User: An alanine at the very end of the target chain marks this site on the Ciona intestinalis anaphase-promoting complex subunit 4 WD40 domain-containing protein.

Target: MGPSVGVIRTMCATSTWVAVGFSSGVISIIDIRMGPILRMWQAHDSDITTSCLISPTNFLTASMDQTVAHWETTSTTPRMVYRPITEPVTTVRTYHTEIVSSSSSNRINIHRLLNTDFQNGKVGLDKPTAVTKLRSETLKGTLSTFRILPMKRQLLVSSDSGAISLLA

Starting minibinder: SFFLSQKFFAYVSDLESVELKISRSKDSDSGDEIAELIITFKEKGKIRKLRLRYDSSNLPDDLPDIQSFVDYLRALIRSR

Computed backbone of the complex, before any changes:
Amino acid sequence: MGPSVGVIRTMCATSTWVAVGFSSGVISIIDIRMGPILRMWQAHDSDITTSCLISPTNFLTASMDQTVAHWETTSTTPRMVYRPITEPVTTVRTYHTEIVSSSSSNRINIHRLLNTDFQNGKVGLDKPTAVTKLRSETLKGTLSTFRILPMKRQLLVSSDSGAISLLA
Amino acid sequence: SFFLSQKFFAYVSDLESVELKISRSKDSDSGDEIAELIITFKEKGKIRKLRLRYDSSNLPDDLPDIQSFVDYLRALIRSR
């Protein structure tokens, strides 16, 4: 088997760069105007599932390795690592100062977005401020993905059974 | 913080359409544009509408995000 980053799982972009997340856990940063790969590194230990922008220079990635990592585009060292619970993270989004993520067991996890670099000795240990299980009366089937409604503190969640639910 | 109580439930197979209407209140106190997201769906054989209103002085700057959300919902409808 030769070197392979796997398949593309997720992308997030600004007008100047694209971050590409791969099934191998690799992130690639690509210059949109010029096209070359600016950086490529082993960011996660497993499949990257989703990504989202925080700012023109910062983004998050979620992974089957049970973490959400916060990156700045010029660095290959994460600014912060969040571990919601000990389960794969399937979707991550941000809303203002909060990180909202989903885990494989139909749980929605909320962290406060930290604006500092790595905390001493606590990488990957930041706990969620809330974890909510979506029971069958709220969402039929296994949680697939969610979106935060723009400018609203509301979630549209969807499942593998084709169900959707608006949570507020 | 987020409250996660269900306000709406449907199956994607019952979604009919998504429409985004943009209007502007002329000479209003706010002066803001108004966007209304209208989701049409079947519920027990009846056509129902869920309406989500956006009033924001920054609406022109936020419109791309709202449109992206509309595009996402429309893609869900097409993929079934």
């Amino acid at each position: 088997m030769g070197p392979s980053v796997g398949v593309i799982r997720t992308m997030c972009a600004t007008s100047t760069w694209v971050a590409v997340g791969f099934s191998s856990g690799v992130i690639s940063i690509i210059d949109i105007r010029m096209g070359p790969i600016l950086r490529m590194w082993q960011a996660h230990d497993s499949d990257i599932t989703t990504s989202c922008l925080i700012s023109p220079t910062n983004f998050l990635t979620a992974s089957m390795d049970q973490t959400v990592a916060h990156w700045e585009t010029t660095s290959t060292t994460p600014r912060m690592v969040y571990r919601p619970i000990t389960e794969p993270v399937t979707t991550v989004r941000t809303y203002h100062t909060e990180i909202v993520s989903s885990s494989s067991s139909n749980r929605i996890n909320i962290h406060r977005l930290l604006n500092t670099d790595f905390q001493n000795g606590k990488v990957g240990l930041d706990k969620p401020t809330a974890v909510t299980k979506l029971r069958s009366e709220t969402l039929k089937g296994t949680l697939s993905t969610f979106r935060i409604l723009p400018m609203k503190r509301q979630l549209l969640v969807s499942s593998d059974s084709g169900a959707i639910s608006l949570l507020a | 913080s987020f409250f996660l109580s269900q306000k709406f439930f449907a199956y994607v197979s019952d979604l009919e359409s998504v429409e985004l209407k943009i209007s502007r209140s002329k000479d209003s106190d706010s002066g803001d544009e108004i966007a209304e997201l209208i989701i049409t769906f079947k519920e027990k054989g009846k056509i129902r509408k869920l309406r989500l209103r956006y009033d924001s002085s920054n609406l022109p700057d936020d419109l791309p995000d709202i449109q992206s959300f509309v595009d996402y919902l429309r893609a869900l409808i097409r993929s079934r």

How do they meet?

Advisor: The binder's first strand pairs with target residues Gly162 to Ala168, while its helix lies against target Arg147, Pro150 and Leu156. All structures and outcomes here are computed, not measured.

User: What do the binder changes Phe2→Lys, Phe69→Asp and Tyr72→Glu do?

Advisor: Phe2 contacts target Val100, Ile110 and Leu155, Phe69 covers Leu149 and Leu156, and Tyr72 meets Arg147. The design ranks far lower, with no reliable placement. Charges probably suit these greasy surfaces poorly.

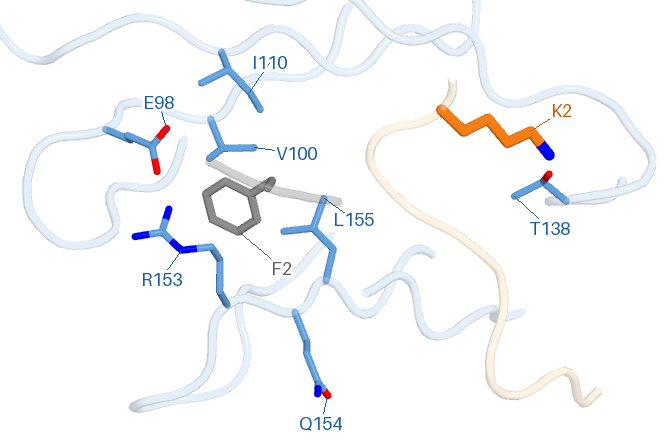
Phe2→Lys is overlaid on the earlier pose near target Val100 and Leu155, with the old side chain gray, the new orange and the target blue. These views use one predicted model apiece and draw its polar contacts as dashes; some don't hold up in repeat predictions, and the text doesn't count them.

User: And Lys7→Leu with Val12→Ile?

Advisor: Lys7 rests on target Leu166 and Ala168; Val12 pairs with Gly162's backbone. A large predicted gain makes this the incumbent, the design that later changes build on. Leu7 keeps those contacts, while Ile12 adds packing against target Gly162 and Ile164. Extra nonpolar contact may help, though neither change is isolated.

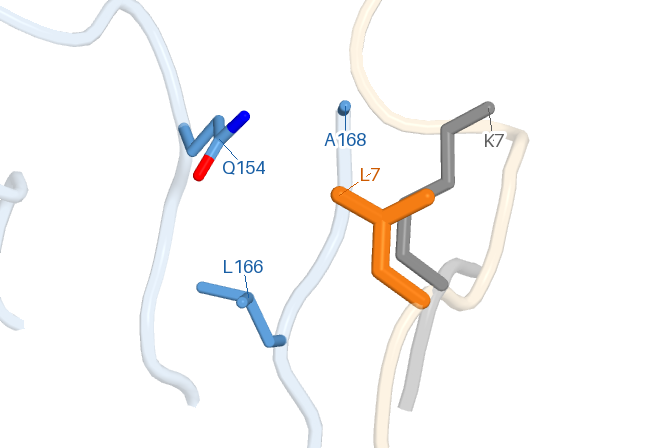
Lys7→Leu sits beside target Gln154, Leu166 and Ala168.

User: What about Tyr54→Glu and Asp65→Gln?

Advisor: Tyr54 lies along target Pro150 to Lys152, hydrogen-bonding to Pro150's backbone; Asp65 grazes that proline. This design ranks lower. Gln65 bonds to target Thr94's backbone, but Glu54 retains only Met151, so lost ring contacts may matter.

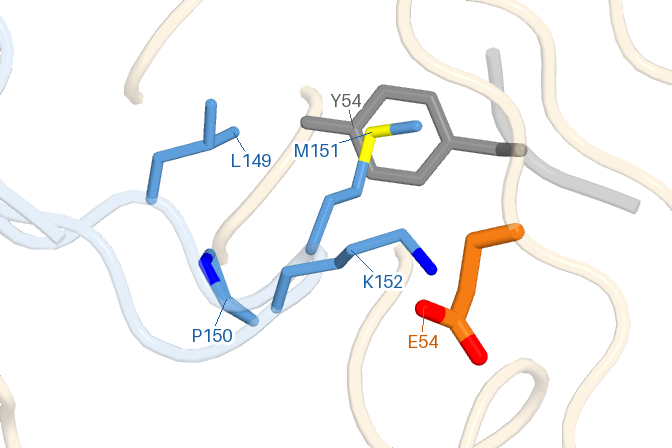
Tyr54→Glu appears with target Pro150, Met151 and Lys152.

User: Phe3→Leu with Tyr54→Arg?

Advisor: Phe3 now nestles against target Ile108, Leu155 and Leu167, and Tyr54 covers the Pro150 loop. The predicted loss is large, and no dependable pose emerges. Removing either ring could be responsible.

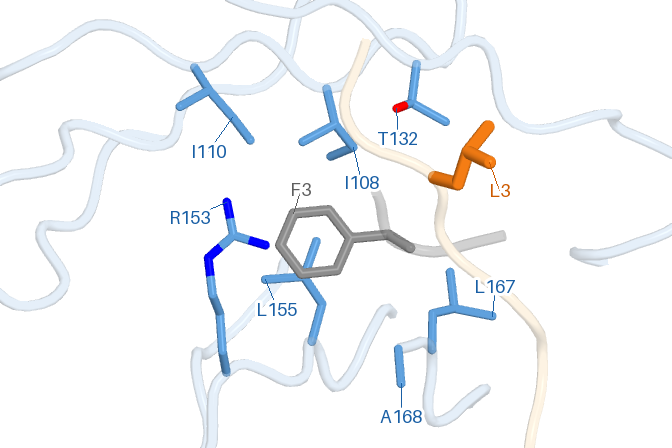
Phe3→Leu is overlaid on the earlier pose near target Ile108 and Leu155.

User: How about Ser1→Gly, Phe3→Gly and Tyr54→Glu?

Advisor: Ser1 has no stable partner, while both rings sit as just described. The design ranks far lower. Gly3 offers only a backbone bond to target Ala168, and Glu54 touches only Met151, suggesting too much packing is gone.

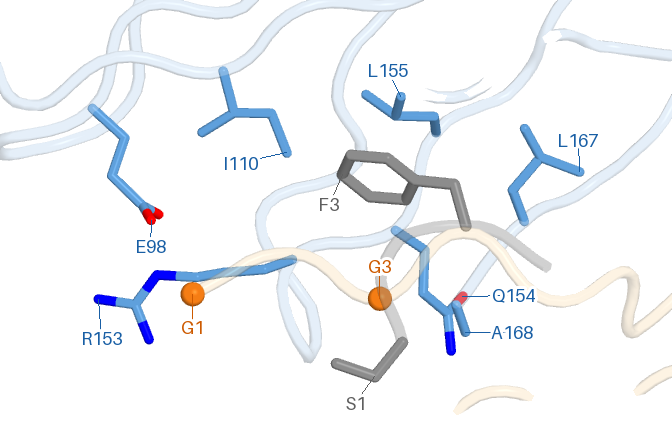
Phe3→Gly and Ser1→Gly appear near target Glu98, Arg153 and Leu155.

User: What happens with Ser5→Arg, Asp65→Thr and Phe69→Thr?

Advisor: Ser5 pairs with target Ala168's backbone, Asp65 skims Pro150, and Phe69 covers Leu149, Pro150 and Leu156. This design ranks higher and becomes the incumbent. Arg5 keeps the pairing, Thr65 meets target Pro150, and Thr69 meets Arg147. Binder Ser68 and Tyr72 gain hydrogen bonds to target Arg147 and Ser158, respectively, perhaps because a smaller residue 69 lets the helix resettle.

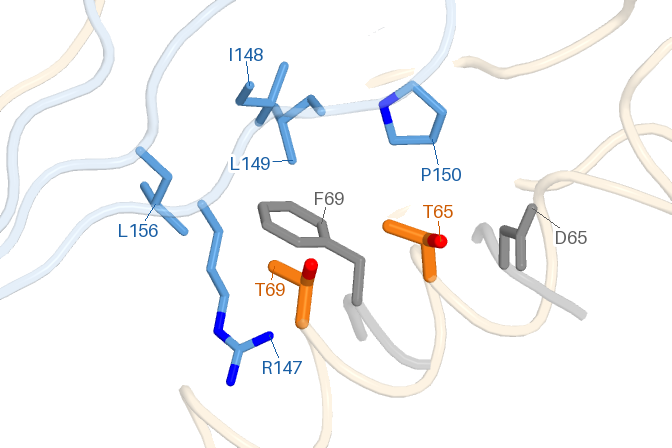
Phe69→Thr and Asp65→Thr face target Arg147, Pro150 and Leu156.

User: And Leu7→Thr, Asp62→Glu and Thr65→Gln?

Advisor: Leu7 touches target Gln154, Leu166 and Ala168; the other two touch Pro150. The result is a predicted gain, and all three carry forward. Thr7 hydrogen-bonds to target Gln154 and Leu166's backbone, Glu62 bonds to Tyr95 and His96, and Gln65 contacts Ile148. The added hydroxyl and longer reach plausibly find polar partners, but the credit cannot be divided.

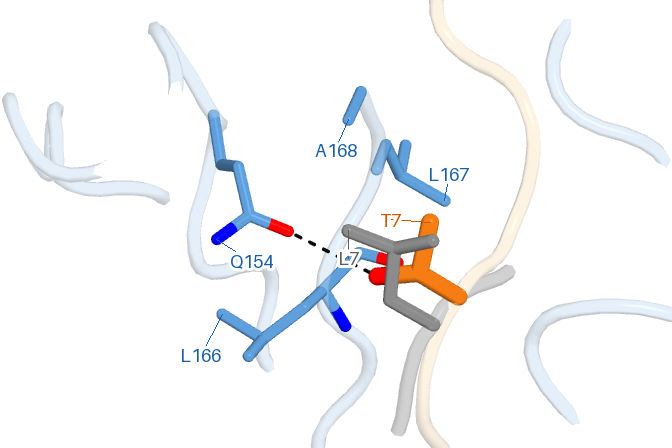
Leu7→Thr lies beside target Gln154 and Leu166.

User: Ala10→Ser with Ser68→Glu?

Advisor: Ala10 pairs with target Ile164's backbone, and Ser68 bonds to Arg147. This ranks lower than the incumbent. Ser10 preserves the pairing, whereas Glu68 merely brushes target Arg93. Losing the Arg147 bond may be the cost.

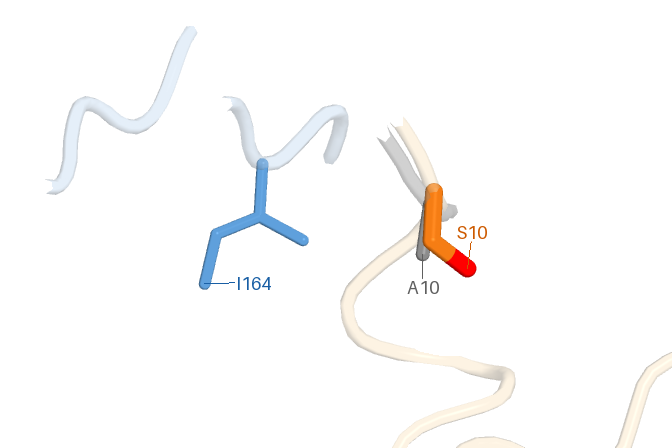
Ala10→Ser is shown with target Ile164.

User: What of Ala10→Ser, Tyr54→Glu and Leu73→Met?

Advisor: Ala10 pairs with target Ile164, Tyr54 covers Pro150 and Met151, and Leu73 meets Leu156. The ranking is essentially unchanged, so the incumbent stays. Ser10 and Met73 keep their partners, while Glu54 holds only Met151. The tyrosine seems dispensable in this combination.

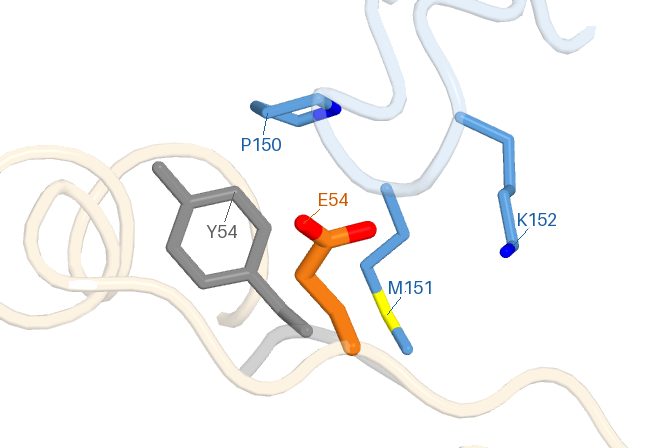
Tyr54→Glu sits by target Pro150 and Met151.

User: Phe3→Trp and Tyr11→Leu?

Advisor: In this incumbent, Phe3 only grazes target Ala168, while Tyr11 rests on Ala163. Together they bring a predicted loss. Neither new side chain makes more than glancing contact, so packing at position 11 is apparently surrendered without compensation.

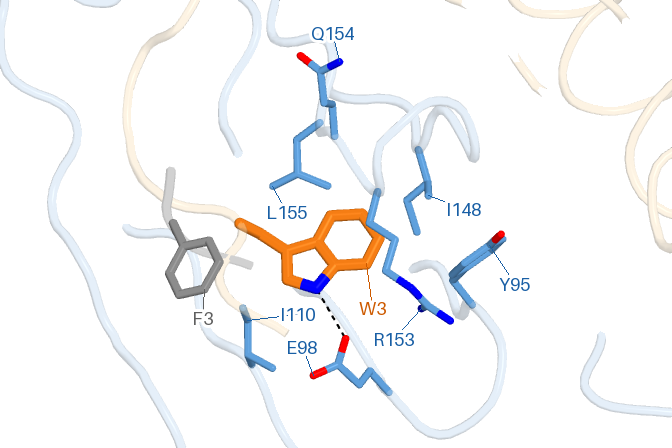
Phe3→Trp appears with target Arg153, Gln154 and Leu155.

User: How do Ala10→Ser, Ser23→Glu and Tyr54→Glu fare?

Advisor: Ala10 and Tyr54 meet target Ile164 and the Pro150 loop; Ser23 has no lasting contact. The design ranks lower. Ser10 stays paired, Glu54 keeps Met151, and Glu23 finds no partner. These contacts don't explain why it trails the version with Met73.

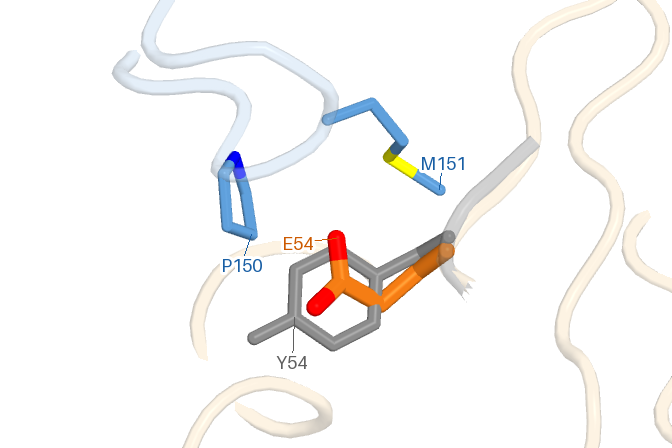
Tyr54→Glu is drawn against target Pro150 and Met151.

User: And Leu4→Gly, Ala10→Ser and Pro64→Glu?

Advisor: Leu4 sits among target Ile108, Thr132, Leu155 and Leu167, Ala10 pairs with Ile164, and Pro64 lacks a steady partner. A large predicted loss follows. Gly4 and Ser10 make only backbone bonds, and Glu64 stays unengaged. Emptying the hydrophobic patch is the likeliest cause, although replacing proline could also alter the helix.

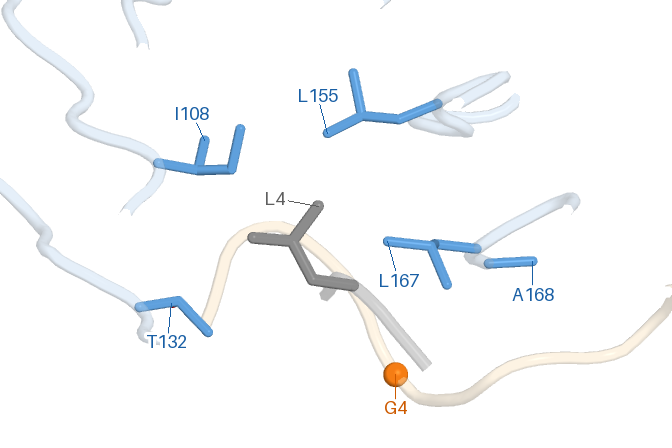
Leu4→Gly is shown among target Ile108, Leu155 and Leu167.

User: Phe9→Ala, Ile12→Leu and Gln65→Glu?

Advisor: Phe9 leans on target Lys140 and Ala163, Ile12 on Gly162 and Ile164, and Gln65 on Ile148. This combination ranks lower. Leu12 keeps its partners and Glu65 forms a salt bridge with target Arg147, but Ala9 hardly reaches the target. The missing ring may outweigh the new charge pair.

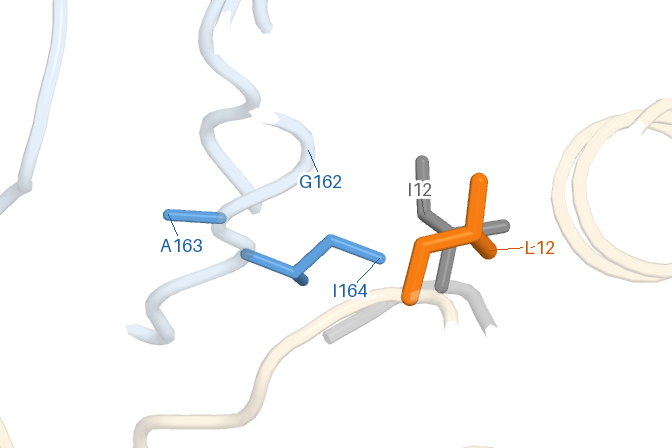
Ile12→Leu lies by target Gly162 and Ile164.

User: What about Gln65→Asn with Ile66→Val?

Advisor: Gln65 contacts target Ile148, and Ile66 touches Pro150 and Met151. Shortening both gives a predicted loss. Asn65 bonds to Ile148's backbone and Val66 keeps its neighbors, but binder Glu62 loses target Tyr95, possibly through a shift of the helix.

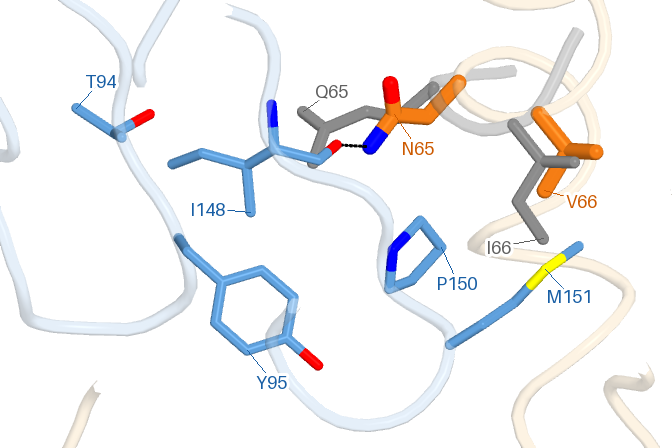
Ile66→Val and Gln65→Asn face target Ile148, Pro150 and Met151.

User: And Leu52→Gln with Leu73→Val?

Advisor: Leu52 touches target Met151, and Leu73 touches Leu156. The design ranks about level with the incumbent, which stays. Val73 retains Leu156; Gln52 meets target Lys152 and bonds to Gln154, which binder Thr7 releases. The exchanges may cancel.

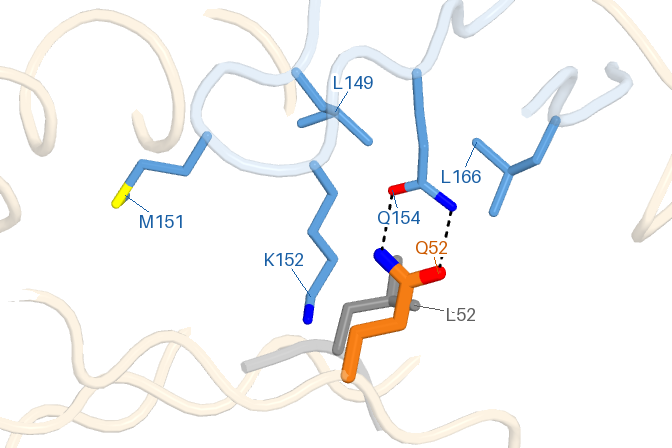
Leu52→Gln appears near target Met151, Lys152 and Gln154.

User: Which design ranks highest overall?

Advisor: The incumbent carrying Ser5→Arg, Lys7→Thr, Val12→Ile, Asp62→Glu, Asp65→Gln and Phe69→Thr ranks far higher than the start, with a confidently predicted interface.

Its sequence: SFFLRQTFFAYISDLESVELKISRSKDSDSGDEIAELIITFKEKGKIRKLRLRYDSSNLPDELPQIQSTVDYLRALIRSR

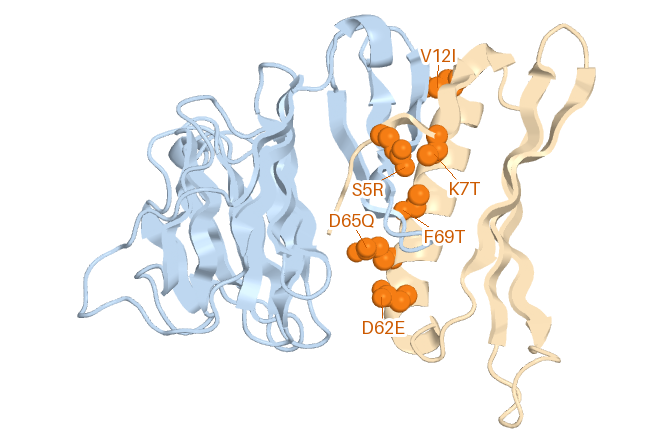
The final complex shows the target in pale blue, the binder in pale orange and changed side chains as orange spheres.

User: What does this target want from a binder?

Advisor: The predictions favor backbone pairing with the target's terminal strand, flanked by hydrophobic side chains: binder Phe2 and Leu4 around target Leu155, rings at 9 and 11 over Ala163, and Ile12 against Ile164. They also favor polar groups that reach partners: binder Thr7 to target Gln154, Glu62 to Tyr95 and His96, Ser68 to Arg147, and Tyr72 to Ser158. Binder Gln65 and Thr69 fit beside target Ile148, while position 73 appears to accept several nonpolar side chains.

They disfavor designs that strip binder positions 3, 4 or 9 to glycine or alanine, or charge 2, 69 and 72 together, and a charge at 54 never accompanies a gain. Because every design combines changes, these single-position preferences remain inferences.